Fitting a helical minibinder to hydrogen peroxide-dependent heme synthase

A surface that mixes arginines with aromatic and aliphatic side chains poses a double problem: a binder must cover the greasy patches without stranding nearby charges away from water. This site on hydrogen peroxide-dependent heme synthase presented that mixture to a 70-residue, three-helix minibinder. All structures and binding outcomes here were computed, not measured.

Target sequence: MLSVAFVGGPTGAWQVERVAAVVGRALPAVPRLEVVEGKEDLAGTPTWILRGVTSNLRYTRQDEAVSLAARQEPLGRAPATRAALIPITKSDAWWQLAQDARREILEESSHHIAVGLEYLPAIARRLHHGRDLGAEFDFLTWFEYRPEDSDAFEDLVHRLRKTPEWTFIAREIDIRLSR

Starting binder sequence: NEEDEEVEERFYELAEELLENVGDEEASDEVLERIIDLMAKAGPEMFKELMILYMELMDEFQERLAAALR

Predicted structure:
Amino acid sequence: MLSVAFVGGPTGAWQVERVAAVVGRALPAVPRLEVVEGKEDLAGTPTWILRGVTSNLRYTRQDEAVSLAARQEPLGRAPATRAALIPITKSDAWWQLAQDARREILEESSHHIAVGLEYLPAIARRLHHGRDLGAEFDFLTWFEYRPEDSDAFEDLVHRLRKTPEWTFIAREIDIRLSR
Amino acid sequence: NEEDEEVEERFYELAEELLENVGDEEASDEVLERIIDLMAKAGPEMFKELMILYMELMDEFQERLAAALR
Repeated sequence: MLSVAFVGGPTGAWQVERVAAVVGRALPAVPRLEVVEGKEDLAGTPTWILRGVTSNLRYTRQDEAVSLAARQEPLGRAPATRAALIPITKSDAWWQLAQDARREILEESSHHIAVGLEYLPAIARRLHHGRDLGAEFDFLTWFEYRPEDSDAFEDLVHRLRKTPEWTFIAREIDIRLSR
Repeated sequence: NEEDEEVEERFYELAEELLENVGDEEASDEVLERIIDLMAKAGPEMFKELMILYMELMDEFQERLAAALR
């Protein structure tokens, strides 16, 4: 697993185009965002830091993981000069769902794989989760795309927000970026 | 505890089976249904852990399915 920090403040490789509160409390607007991978001391005076751990391929043998990684759409492509960071927190009602409600929602959410496939490989993504005490968000999803794929990204996001599980979001921030 | 460890181990077994069947819609749907059943029956704290694993699994499954279709 890889530790990642999303650092909002006066510096960073990404220009922040907007920080919008979709659900719940806002984050302060910042001019720049830096993506810091691994453990390192942060310099300067950031306005906010969002920490997460990226997914790994723990379900797969090491040889298979290398082969699968070679086929995935990579982050950091030079033409992908647009990005979005979407932090979310699930409500207490989500975590306390009764068995039948869990089954219904999880079954419906599994059908949304087909939605995401319509946008791959154009919209690259990486999921991060907050697993420490006091983590402000449950999940942090990073998207990268080319400027010409911006309309496709807006369509993807709007479709995902129409899903039944979206009603269980207690907080969602939409951070749009360019470089 | 032992019950939580058994549930998590079962999840990993089903996850591996899901990913091995990515190209077989019927087989993968059946395995996914068993994963969802396991998560639905879990206690609240185990459900939190399983949700993290499930989100990672669905991301991996989607990537493998996309690769298989290309």

Each variant was made from the best design so far, the incumbent, and compared with it. Edits always refer to binder residues.

The first variant carried A66Y, in helix 3, where alanine rested against target L120. The predicted outcome was a gain in binding. Tyrosine kept that contact and also reached target L117 and P121, so its ring probably covered a nonpolar patch too broad for a methyl group. A66Y was carried forward.

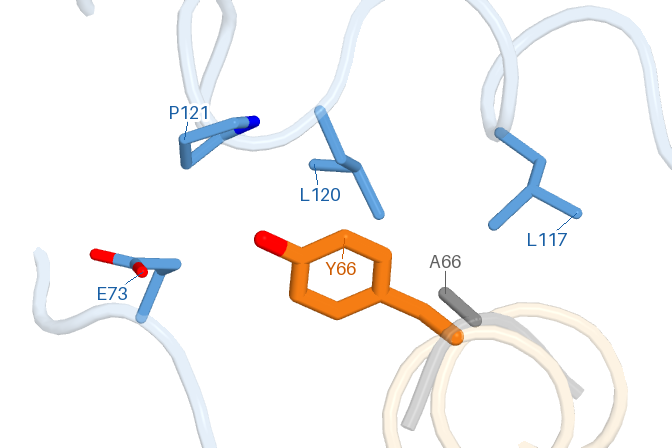
A66Y, with the old side chain in gray, the new one in orange, and target E73, L117, L120 and P121 in blue. The close-ups each come from a single predicted structure, whose polar contacts are dashed; the text counts only contacts that most of the models share.

P44D replaced a proline early in helix 3 that had no steady target contact. Of the two designs, the incumbent was predicted to be the better binder by far. The variant could not be placed reliably, leaving no contacts to explain the result. In this background, proline's rigidity may have helped position the helix.

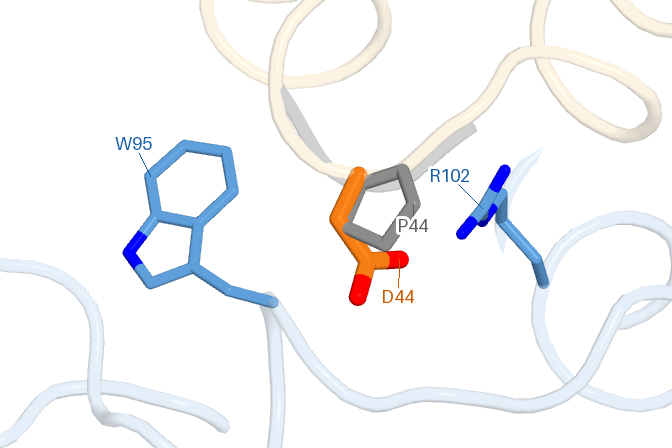
P44D laid onto the earlier design's pose, beside target W95 and R102.

E16Q and A40V came together. Binder E16, in helix 1, had no regular partner, while A40, in helix 2, touched target R103 and hydrogen-bonded through its backbone to target R102. After these edits, the binder was expected to bind more loosely. Q16 remained unpartnered and valine added packing against target Q99 and R102, but binder F47 left target W94 and W95. Either edit could have been responsible.

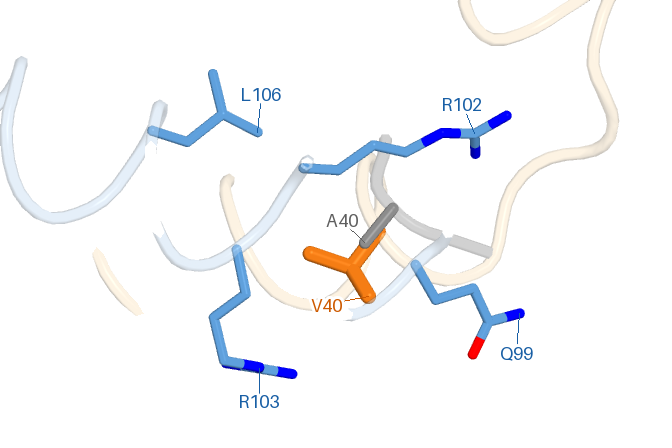
A40V among target Q99, R102, R103 and L106.

A40V was then made alone, replacing the same alanine beside target R102 and R103. The modelled interaction lost strength against the incumbent. Valine again packed more widely and added a backbone hydrogen bond to target Q99, so the contacts did not explain the loss. Its branched side chain suits a helix less well than alanine's, a cost that may have gone unrepaid in this background.

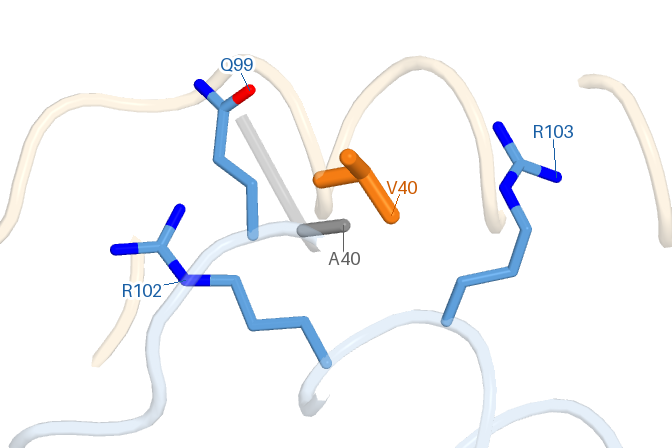
A40V beside target Q99, R102 and R103.

F47V changed a helix 3 phenylalanine that lay against target W94, W95 and R102. Predicted binding was greatly weakened, and no dependable arrangement of the complex emerged. An aromatic ring offers a broad face to tryptophan and arginine, and valine was probably too short to span them.

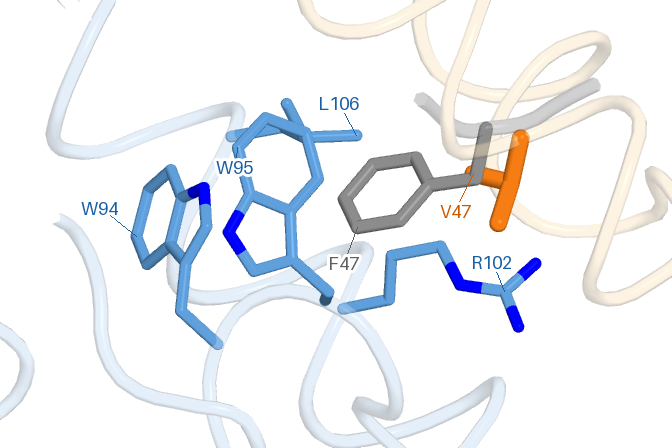
F47V with target W94, W95, R102 and L106.

Another variant paired A40V, beside target R102 and R103, with L53Y in helix 3, where leucine touched target R58 and made a backbone hydrogen bond to target Y59. Interaction was predicted to be strongly disfavored, and the binder's position became uncertain. Since A40V alone had cost less, the bulkier tyrosine may have added crowding, though it was never tried separately.

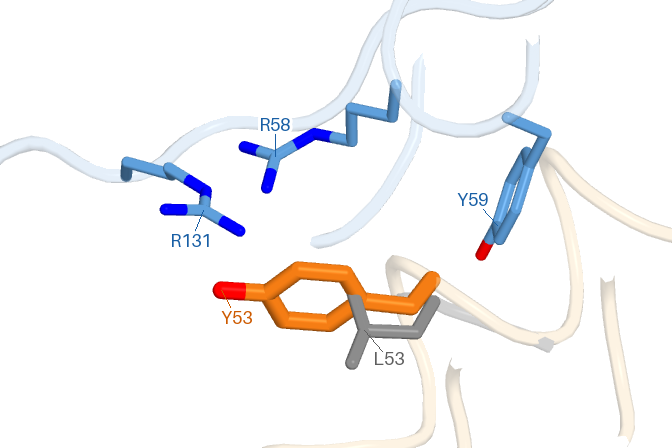
L53Y laid onto the earlier design's pose, near target R58, Y59 and R131.

L57K put lysine in place of a helix 3 leucine that leaned on target Y59. The computed outcome was a large loss of binding, with no trustworthy placement. Exchanging a compact nonpolar group for a charged one probably made this spot costly to bury.

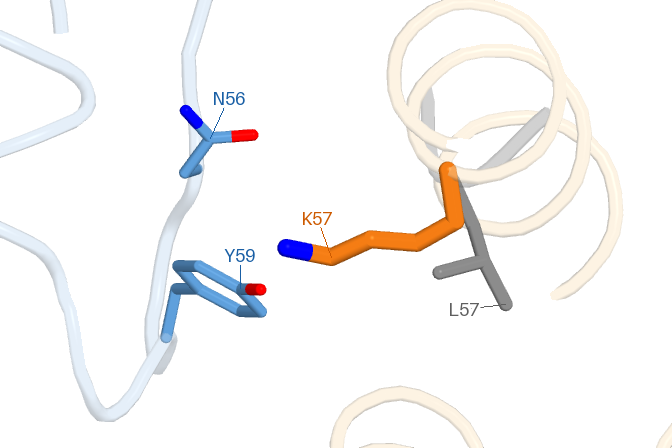
L57K near target N56 and Y59.

I52Y and M58L both altered helix 3, where isoleucine touched target H129 and F139 and methionine touched target I113. Between variant and incumbent, the prediction favored the variant. Y52 kept the old partners, added target W95, R131 and D138, and hydrogen-bonded to that aspartate, while L58 lay across target S109, S110 and I113. A ring tipped with a hydroxyl plausibly suited the mixed aromatic and polar patch, but the credit could not be divided. Both edits joined the incumbent.

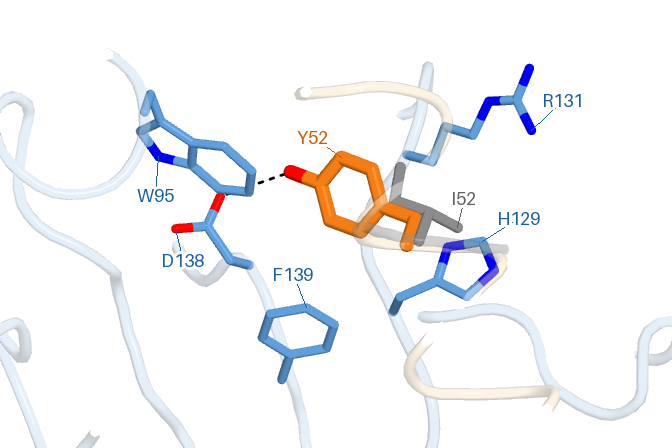
I52Y among target W95, H129, R131, D138 and F139.

A40V and P44D were next combined on this incumbent. Alanine still met target R102 and R103, and proline only grazed target W95, Q96 and R102. After the pair of edits, the binder was expected to bind much more tightly. D44 formed a salt bridge with target R102, while V40 packed against that arginine and gained a backbone hydrogen bond to target Q99. Binder F47 also reached target L97.

Each edit had been unfavorable alone. Together they may have held the arginine where both could use it, but Y52 and L58 had arrived in the meantime and could also have made the difference. Both edits were kept.

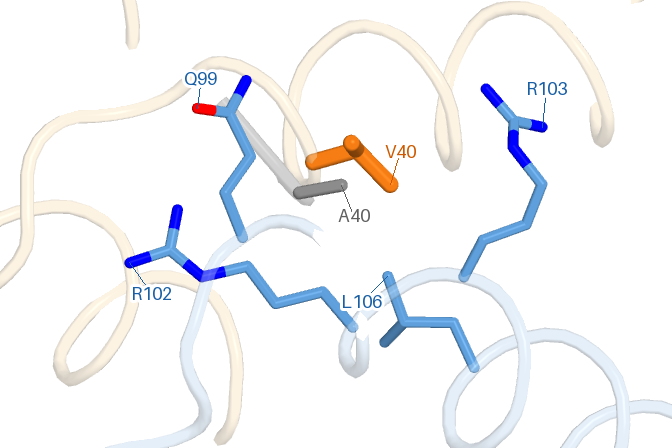
A40V with target Q99, R102, R103 and L106.

L58Q changed the leucine lying across target S109, S110 and I113. The modelled interaction lost a great deal of strength, and the complex had no well-defined arrangement. Methionine and leucine had both been accommodated, suggesting that the target isoleucine needed a nonpolar neighbor rather than an amide.

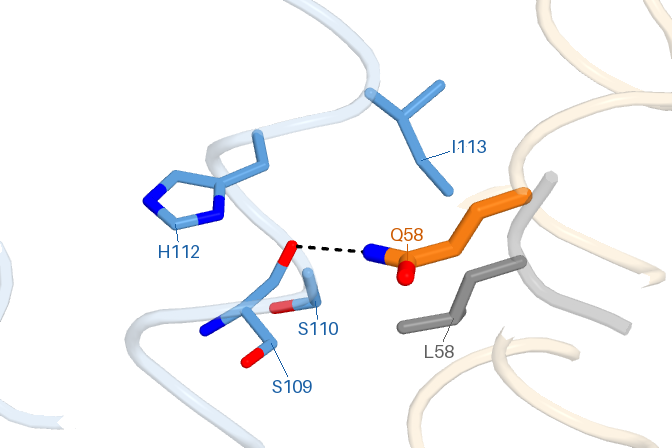
L58Q beside target S109, S110, H112 and I113.

E63I replaced a helix 3 glutamate that just brushed target P74. Predicted binding was essentially unchanged. Isoleucine settled against target Q72, while the salt bridges from binder E16 and E20 to target R61 disappeared. These changes may have offset each other or mattered little. The incumbent stayed.

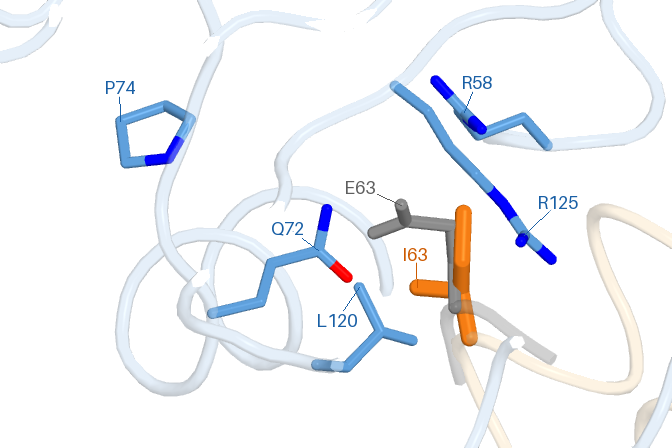
E63I with target R58, Q72, P74, L120 and R125.

E49T and M51R were made together in helix 3. The glutamate had paired with target R131 while sitting near the like charge of target D132, and the methionine had rested on target W94 and W95. Binding was computed to be heavily disfavored. T49 found no lasting partner, and R51 remained against the tryptophans. The missing salt bridge, a charge in a greasy patch, or both could have been responsible.

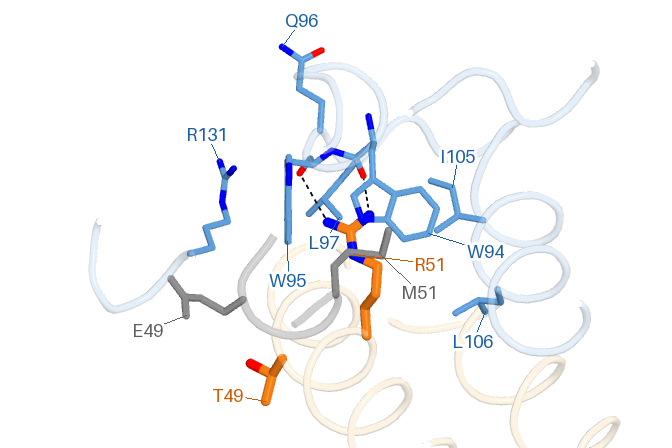
M51R and E49T, with target residues including W94, W95 and R131.

L19Y and I36W enlarged a helix 1 leucine that skimmed target L57 and a helix 2 isoleucine seated against target R103, L106 and E107. The predicted result was a large loss of binding. The binder shifted on the target, and neither new ring held a steady contact. Tryptophan may have been too big for the isoleucine's seat, although its effect was not isolated.

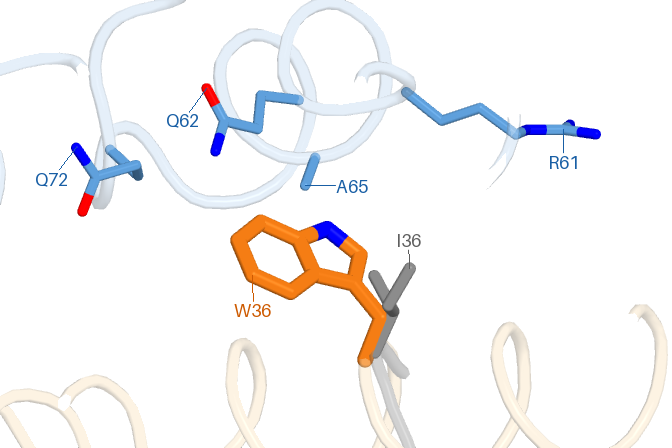
I36W, with the old binder laid onto the new pose and target R61, Q62, A65 and Q72 drawn.

A42H lay in the loop after helix 2, where the alanine backbone hydrogen-bonded to target R102. Of the two designs, the incumbent was by far the better predicted binder. Histidine kept that bond, but binder M39 and V40 lost their backbone bonds to the same arginine. The larger side chain probably disturbed the turn that cradled it.

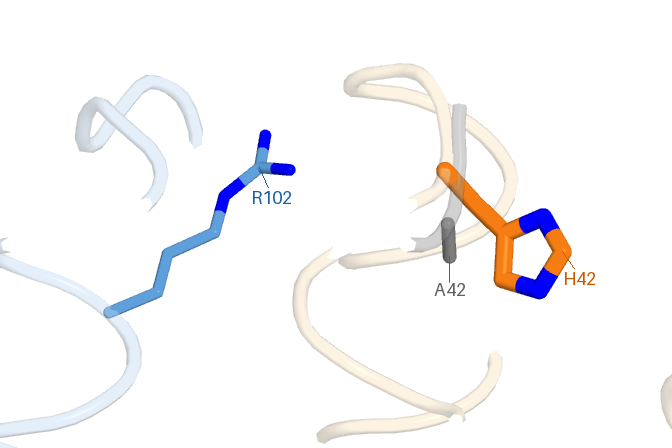
A42H beside target R102.

L19V and E63D shortened side chains that lightly touched target L57 and P74, respectively. After these edits, the binder was expected to bind far more loosely. V19 had no steady partner, and D63 only grazed target Q72 and L120. The salt bridges to target R61 vanished, as did the hydrogen bond from binder D59 to the backbone of target L127. E63I had shed those bridges without penalty, so the contacts explained this result poorly.

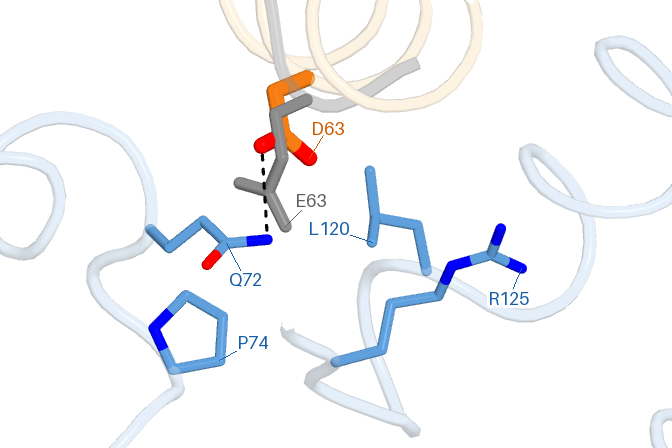
E63D near target Q72, P74, L120 and R125.

D59E lengthened a helix 3 aspartate that formed a salt bridge with target R125 and both touched target L127 and hydrogen-bonded to its backbone. The modelled interaction lost much of its strength. Glutamate retained the hydrogen bond but not the salt bridge or packing, and the binder moved. With charge unchanged, the extra methylene probably kept the carboxylate from serving both partners.

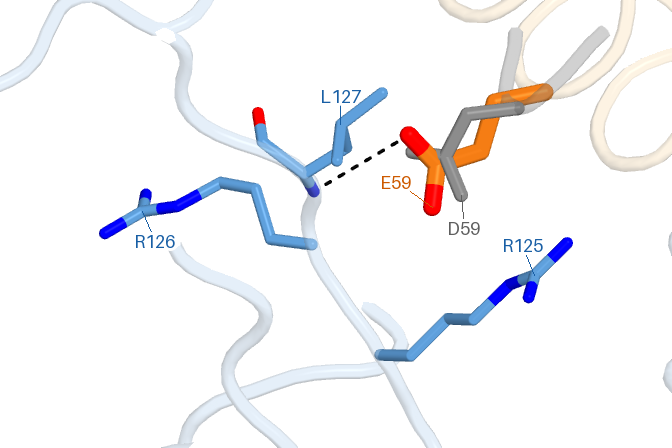
D59E beside target R125, R126 and L127.

E56K reversed the charge of a helix 3 glutamate that hydrogen-bonded to target S55 and H129. Predicted binding was sharply weakened. Lysine still bonded to target S55 and gained a salt bridge with target D132, but lost the histidine hydrogen bond, and helix 1 lost its salt bridges to target R61 and R131. The new ion pair apparently could not replace a well-placed hydrogen-bond acceptor.

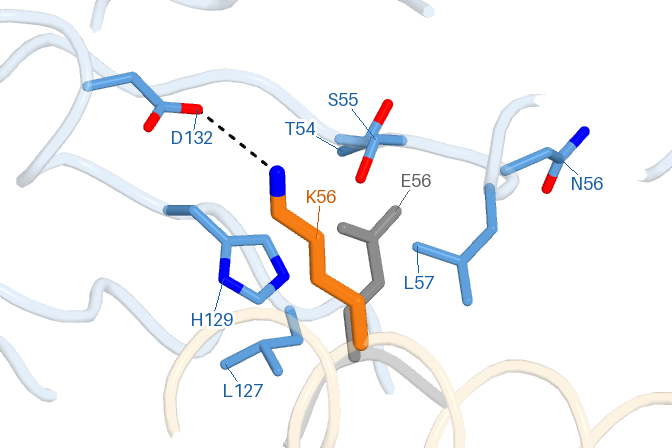
E56K with target residues including S55, L57, H129 and D132.

Q62L replaced a helix 3 glutamine lying along target I113, G116, L117 and L120. Interaction with the target was predicted to be largely unaffected. Leucine kept those neighbors and reached target R125, while the hydrogen bond from binder Y52 to target D138 and the bridges to target R61 were lost. Filling this space may have mattered more than polarity. The edit was not adopted.

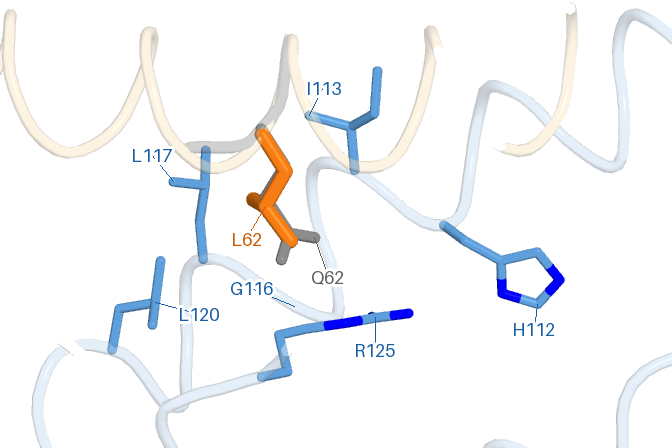
Q62L among target H112, I113, G116, L117, L120 and R125.

The best design overall carried A40V, P44D, I52Y, M58L and A66Y. Its interface was modelled with confidence, and it was predicted to bind far better than the starting design.

Final binder sequence: NEEDEEVEERFYELAEELLENVGDEEASDEVLERIIDLMVKAGDEMFKELMYLYMELLDEFQERLYAALR

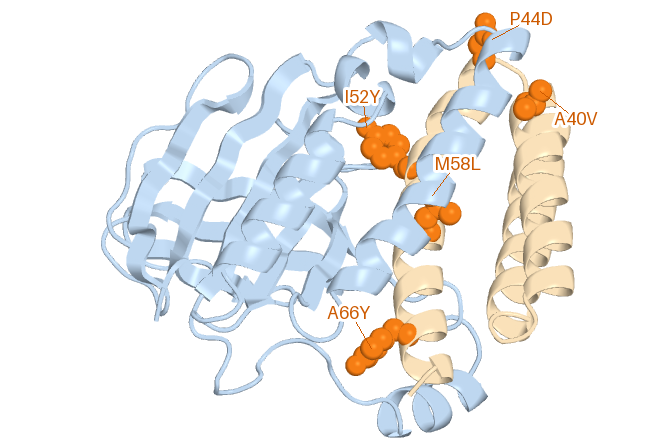
The whole final complex, with the target in pale blue, the binder in pale orange, and side chains that differ from the start as orange spheres.

For this target, the predictions favored a binder whose helix 3 laid aromatic and nonpolar side chains along the site: F47 by target L97 and R102, M51 on target W94 and W95, Y52 reaching target D138, leucines at binder positions 57 and 58, and Y66 over target L120 and P121. They also favored precisely placed acids, with glutamate at 56 for target S55 and H129 and aspartate at 59 for target R125 and L127. Target R102 was best held by the binder backbone at the end of helix 2 and a small A42, along with V40 and D44, which helped only when introduced together after Y52 and L58.

The predictions argued against shrinking binder F47, making positions 57 or 58 polar, enlarging A42, lengthening D59 or reversing the charge of E56. Extra bulk at binder positions 36 and 53 and a charge at 51 were suspect, though seen only in paired edits. Binder positions 62 and 63 accepted nonpolar replacements without predicted benefit.